# Designing a minibinder against an I42 family protease inhibitor

The target is an I42 family protease inhibitor from Cyclobacteriaceae.

Target sequence: MKTPMENRILEINENWHGQTVTLNKGDYLNIKLIENPSTGFSWEISEMDDTQFKVTEDTVSNQMKGEFGASIEKVIQLKALKSGISSLEIIYKRPWEKGSQENKIFIELVVQ

Starting binder: DYDYFDSVDKFYTSDDDKYLTKEEIFDKYKDNYIYAYYGKYTSEDGDKYVFLTVIYENKNGNYSMRVYGVKI

All structures and binding changes described here are computational predictions, not measurements.

## The binder's fourth and fifth strands

Y49M with S64D is predicted to be very harmful to binding. In the starting design, our reference, binder Tyr49 lies against target Trp96 and Glu97, and Ser64 hydrogen-bonds to the backbone of target Asp58. The variant cannot be placed reliably. Losing the ring or putting one acid beside another could be responsible.

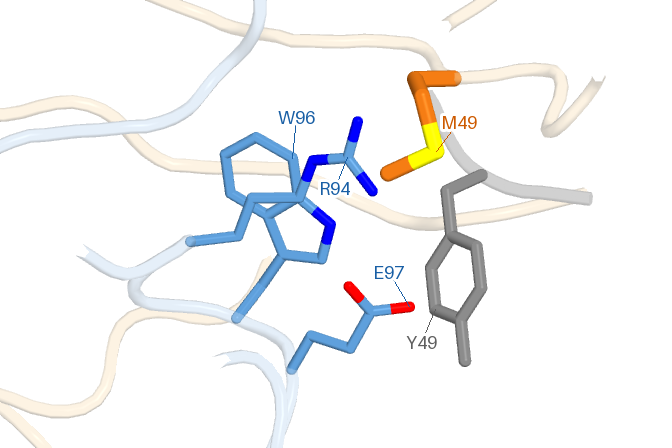
Y49M beside target Arg94, Trp96 and Glu97, with the old side chain gray, the new one orange and target residues blue. Dashes in these pictures mark polar contacts in a single prediction; only those that persist from model to model count as bonds in the text.

For M65F with V70I, the model expects binding to fall sharply. Binder Met65 rests on target Val60, while Val70 only grazes target Trp96. A rigid ring may fit poorly at 65, but with no trustworthy complex this is a guess.

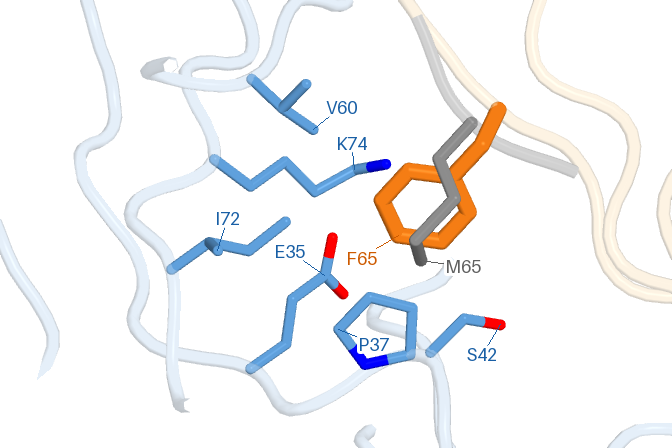
M65F among target Glu35, Pro37, Ser42, Val60, Ile72 and Lys74.

The Y49F, Y63A, V67M variant seems, by prediction, to bind more strongly than the reference, and replaces it. Binder Phe49 keeps the tyrosine's contacts, and Ala63 keeps the backbone hydrogen bond to target Val60. Where Val67 met target Gly40 and Trp96, the longer methionine spreads across Pro37, Gly40, Phe41, Ser42 and Pro95. That coverage may help, though no substitution is isolated.

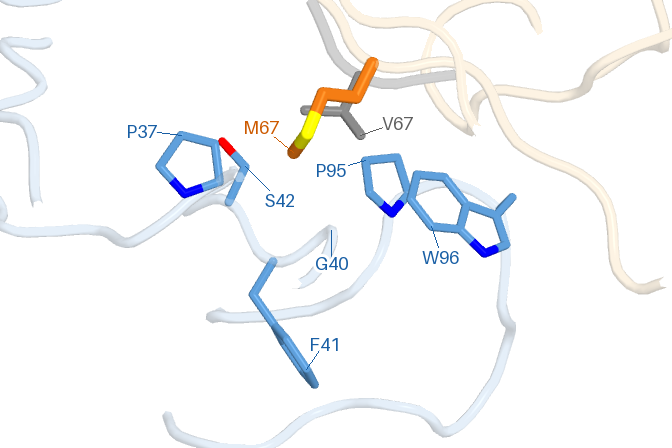
V67M with target Pro37, Gly40, Phe41, Ser42, Pro95 and Trp96.

The computed verdict on S64N with M67Y is strongly unfavorable. No dependable binding mode emerges. Tyrosine may be too bulky for the space binder Met67 fills, or asparagine may disturb the bond from Ser64 to the target backbone.

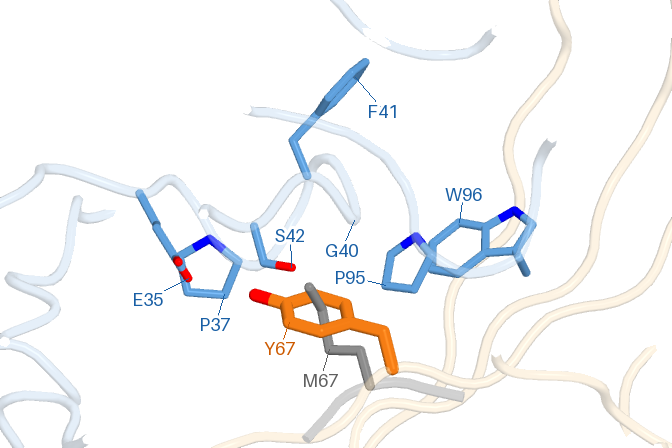
M67Y near target Pro37, Gly40, Phe41, Ser42, Pro95 and Trp96.

The predicted interaction suffers with F51A, A63I and R66F. Shrinking binder Phe51 loses target Gly40, leaving only Trp96. Ile63 adds a contact with target Gln63, while Phe66 gives up arginine's faint touch on target Asp58. The missing ring at 51 is a plausible cause.

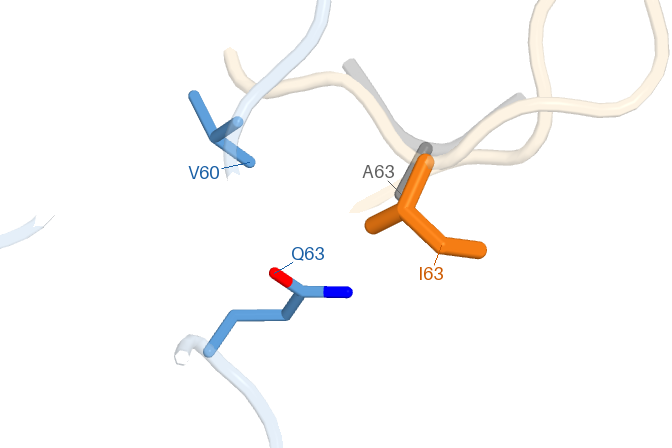
A63I with target Val60 and Gln63.

Next the binder is changed by I34Y, in its third strand, with essentially no predicted effect. Neither side chain makes lasting contact with the target, and the reference stands.

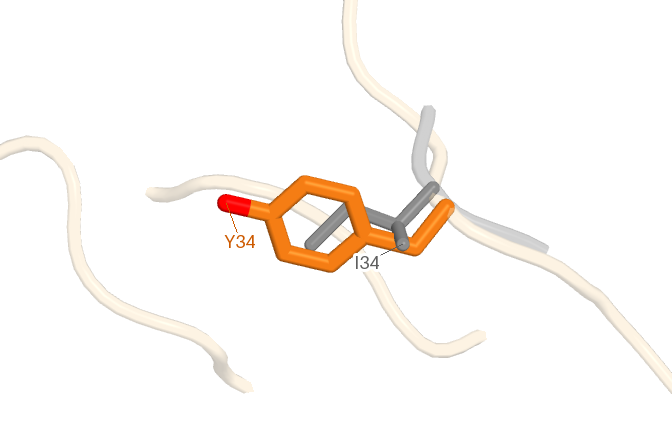
I34Y, with no target residue close enough to draw.

## Around target Pro37

A63L, M65S and M67V together are predicted to harm binding. Binder Leu63 picks up target Asn62, but Ser65 keeps only Val60, where methionine also reached Pro37 and Ile72. Val67 trades the broad methionine patch for target Trp96 alone. Both shorter residues leave Pro37, so lost nonpolar coverage probably contributes.

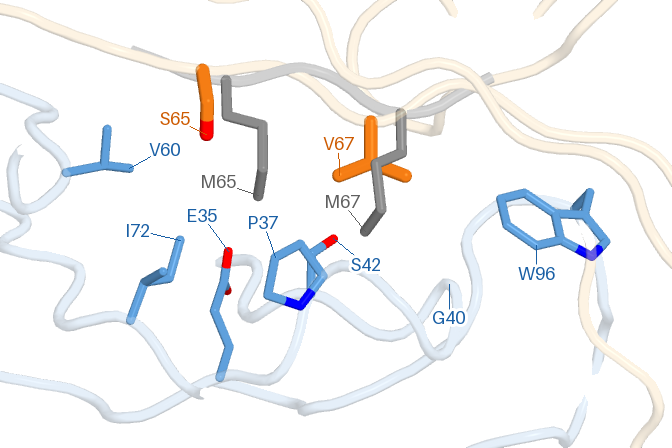
M67V and M65S among target Glu35, Pro37, Gly40, Ser42, Val60, Ile72 and Trp96.

For M67P alone, the model expects binding to rise, and this becomes the reference. Proline covers less than methionine, touching target Ser42, Pro95 and Trp96. Meanwhile binder Tyr37 settles against target Pro37 and Ser38, and binder Tyr41 gains a hydrogen bond to Trp96, although some bonds elsewhere disappear. Proline is usually awkward in a strand, but here its compact ring may let its neighbors seat better.

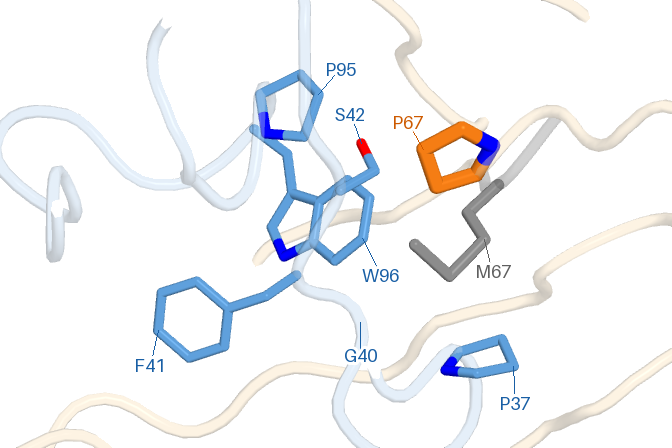
M67P with target Pro37, Gly40, Phe41, Ser42, Pro95 and Trp96.

The T53S, M65I variant appears in the model to bind more strongly than the reference and is carried forward. Binder Ser53 loses threonine's hydrogen bond to the backbone of target Pro37 and now only brushes that residue. Ile65 retains target Pro37 and Val60 but leaves Glu35. Isoleucine suits both strands and nonpolar surfaces, but the lost contacts do not explain the gain.

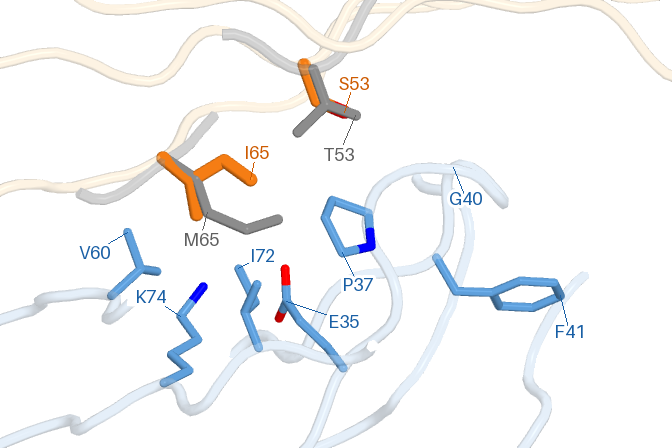
M65I and T53S near target Glu35, Pro37, Gly40, Phe41, Val60, Ile72 and Lys74.

## Target Glu57 and the Trp96 loop

N60E with G69V receives a strongly unfavorable prediction, with no reliable complex. Binder Asn60 hydrogen-bonds to target Glu57, and a glutamate would replace that donor with a like charge. Valine also adds bulk where binder Gly69 skims target Trp96, so either could be responsible.

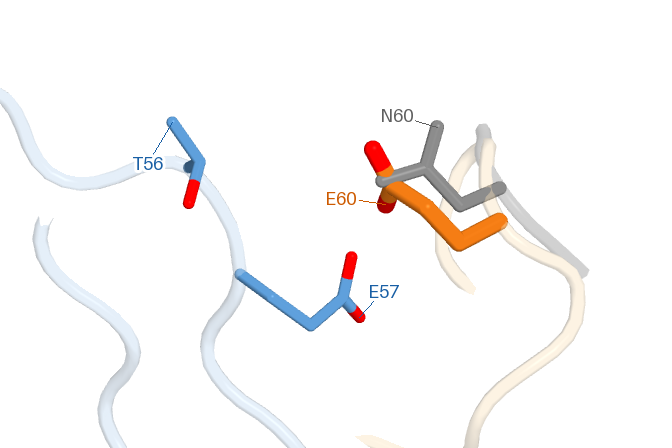
N60E, laid onto the earlier design's pose, beside target Thr56 and Glu57.

The modelled interaction suffers badly with Y41L. Binder Tyr41 leans on target Arg94 and hydrogen-bonds to Trp96 and Glu97. Leucine, lacking both ring and hydroxyl, touches Thr39 instead. Binder Phe51 also loses target Thr39 and Gly40, and binder Asp47 ends up near the like charge of Glu97. This single substitution suggests that the tyrosine anchors the surrounding interface.

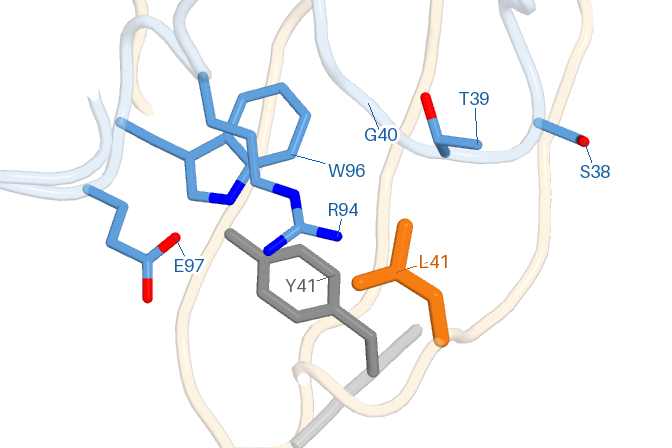
Y41L with target Ser38, Thr39, Gly40, Arg94, Trp96 and Glu97.

## Target Phe68 and the strand pairing

The binder is changed by E44K and A63Y, and the predicted result is stronger binding, giving a new reference. Binder position 44 has no lasting target contact with either charge. The restored Tyr63 keeps its backbone bond to target Val60 and now reaches Phe68, as do binder Tyr35 and Ile55. Binder Tyr37 bonds to the backbone of target Gly69. This cluster may outweigh the hydrogen bonds that binder Asn58 and Asn62 lose to target Glu57, though the charge reversal could also contribute.

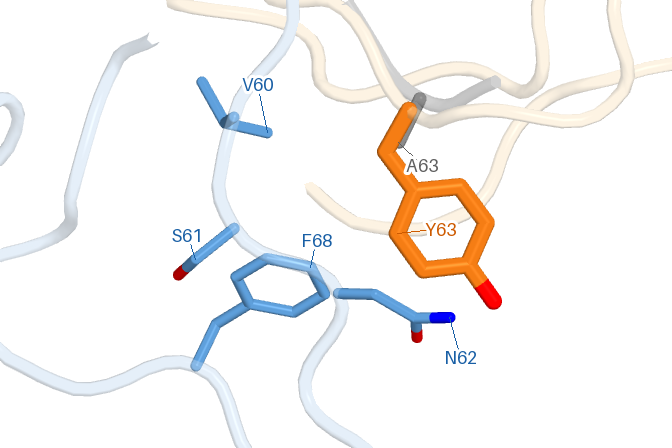
A63Y with target Val60, Ser61, Asn62 and Phe68.

D1E, Y63L and V70K together are expected to harm binding. Binder position 1 stays off the target, and position 70 remains marginal to it. Leu63 touches target Asn62 instead of Phe68, and binder Tyr35 and Ile55 also let go of Phe68. Renewed contacts with target Glu57 apparently do not compensate.

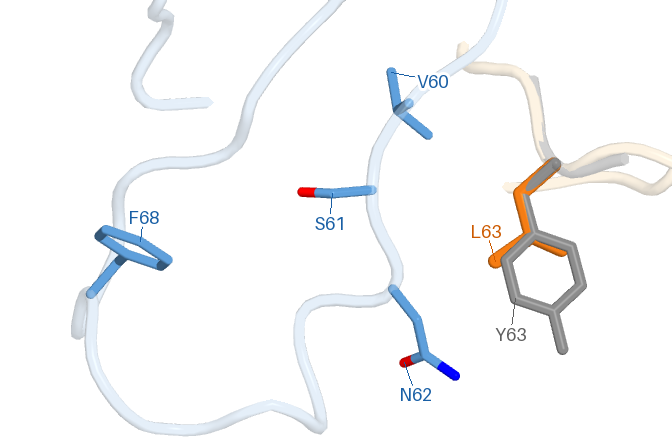
Y63L with target Val60, Ser61, Asn62 and Phe68.

For S64N with V70Y, the model expects binding to fall steeply. Yet binder Asn64 preserves serine's bond to the backbone of target Asp58, and Tyr70, like valine, scarcely meets target Trp96. The contacts leave the drop unexplained, although both variants carrying S64N fare badly.

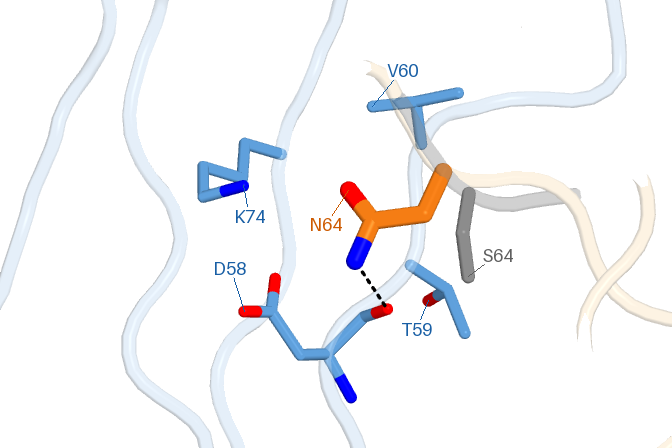
S64N with target Asp58, Thr59, Val60 and Lys74.

The Y37I variant is predicted to bind about as strongly as the reference, which is retained. Binder Ile37 still covers target Pro37 and Ser38, and exchanges the hydrogen bond to Gly69 for contact with Phe68. Nonpolar coverage seems sufficient here.

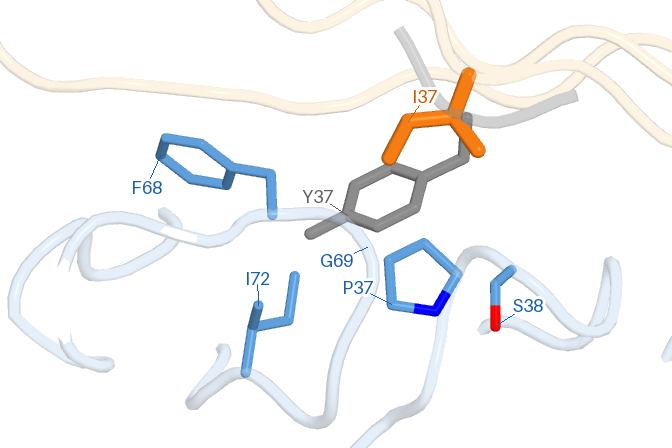
Y37I with target Pro37, Ser38, Phe68, Gly69 and Ile72.

## Between target Ser38 and Trp96

The computed call on F51Y with P67V is strongly unfavorable. Binder Tyr51 keeps phenylalanine's contacts with target Ser38, Thr39, Gly40 and Trp96, and adds a hydrogen bond to the Ser38 backbone. Val67 touches target Gly40 and Pro95 as well as Trp96. These additions do not explain the decline, which might reflect the cost of burying a hydroxyl or of losing proline's shape.

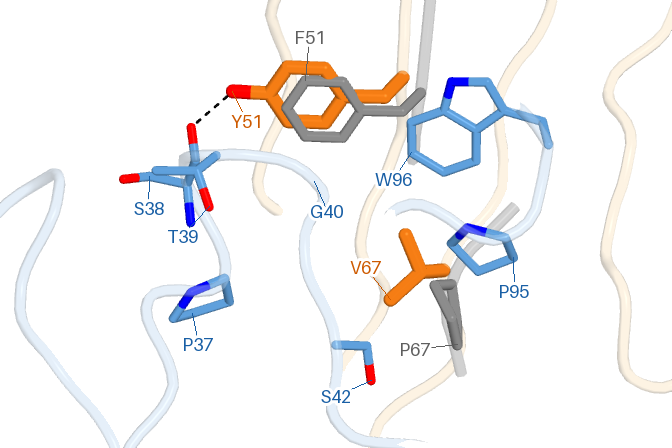
F51Y and P67V among target Pro37, Ser38, Thr39, Gly40, Ser42, Pro95 and Trp96.

The predicted interaction suffers greatly with Y41F and I65V, and the binder finds no convincing placement. Phe41 lacks the hydroxyl that tyrosine offers the target's Trp96 loop, while Val65 has less bulk for target Pro37 and Val60. Given Y41L, I suspect the hydroxyl, though this pair cannot isolate it.

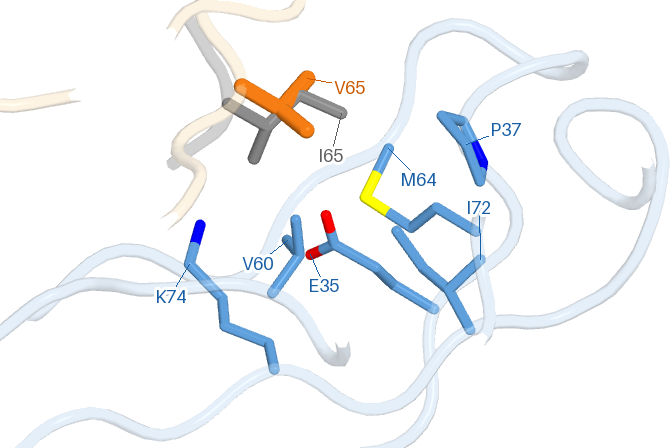
I65V near target Glu35, Pro37, Val60, Met64, Ile72 and Lys74.

The binder is changed by F51L, I55Q and Y63N, and predicted binding is impaired. Binder Leu51 keeps phenylalanine's partners, but the polar Gln55 and Asn63 both abandon target Phe68, and binder Tyr37 loses target Pro37 and Gly69. The broken cluster is a likely cause.

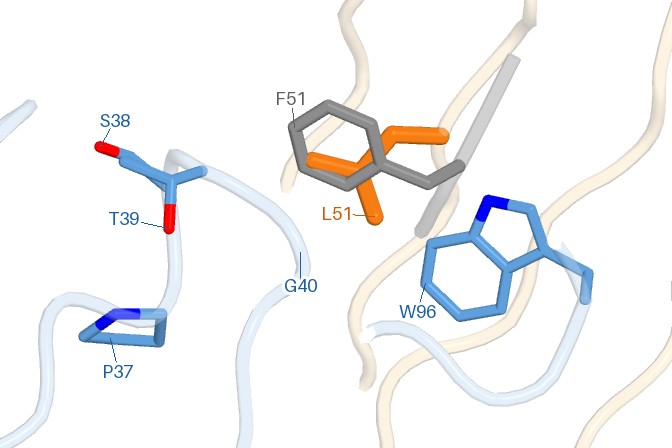
F51L with target Pro37, Ser38, Thr39, Gly40 and Trp96.

Y41L with V70S is predicted to be very harmful to binding. Binder Leu41 again leaves target Arg94, Trp96 and Glu97 for Thr39, while Ser70 stays as peripheral as valine. Y41L alone already produces a drop this large.

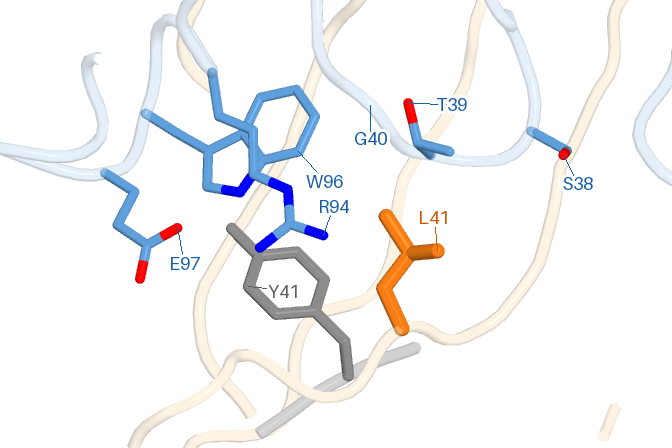
Y41L with target Ser38, Thr39, Gly40, Arg94, Trp96 and Glu97.

## The whole interface

The best design is the reference established by E44K and A63Y. It differs from the start by E44K, Y49F, T53S, M65I and V67P, and is predicted to bind far better, with a confidently modelled interface.

Final binder: DYDYFDSVDKFYTSDDDKYLTKEEIFDKYKDNYIYAYYGKYTSKDGDKFVFLSVIYENKNGNYSIRPYGVKI

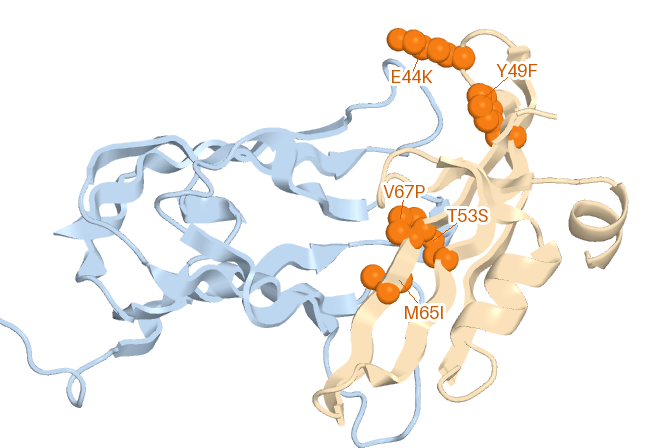
The final complex, with the target pale blue, the binder pale orange and side chains that differ from the start as orange spheres.

The predictions favor aromatic side chains around target Trp96. Binder position 41 has the clearest preference, a tyrosine that can hydrogen-bond to Trp96 and Glu97. Binder Tyr12, Phe49 and Phe51 surround the same loop, with Phe51 also covering target Ser38 to Gly40. At binder position 67, proline is favored over methionine.

They also favor a nonpolar cluster around target Phe68, built from binder Tyr35, Ile55 and Tyr63. Binder Ile65 covers target Pro37 and Val60, and position 37 accepts tyrosine or isoleucine. Along the target's strand, the favored design keeps the backbone pairing of binder 63 with Val60, a small Ser64 bonded to the Asp58 backbone, and a neutral Asn60 facing Glu57.

Above all, the predictions argue for keeping Tyr41. More tentatively, since these substitutions come in combinations, they discourage acids at binder positions 60 and 64, asparagine at 64, rings as large as phenylalanine or tyrosine at 65 and 67, and polar replacements around target Phe68. Extra contacts alone are no guarantee of better predicted binding.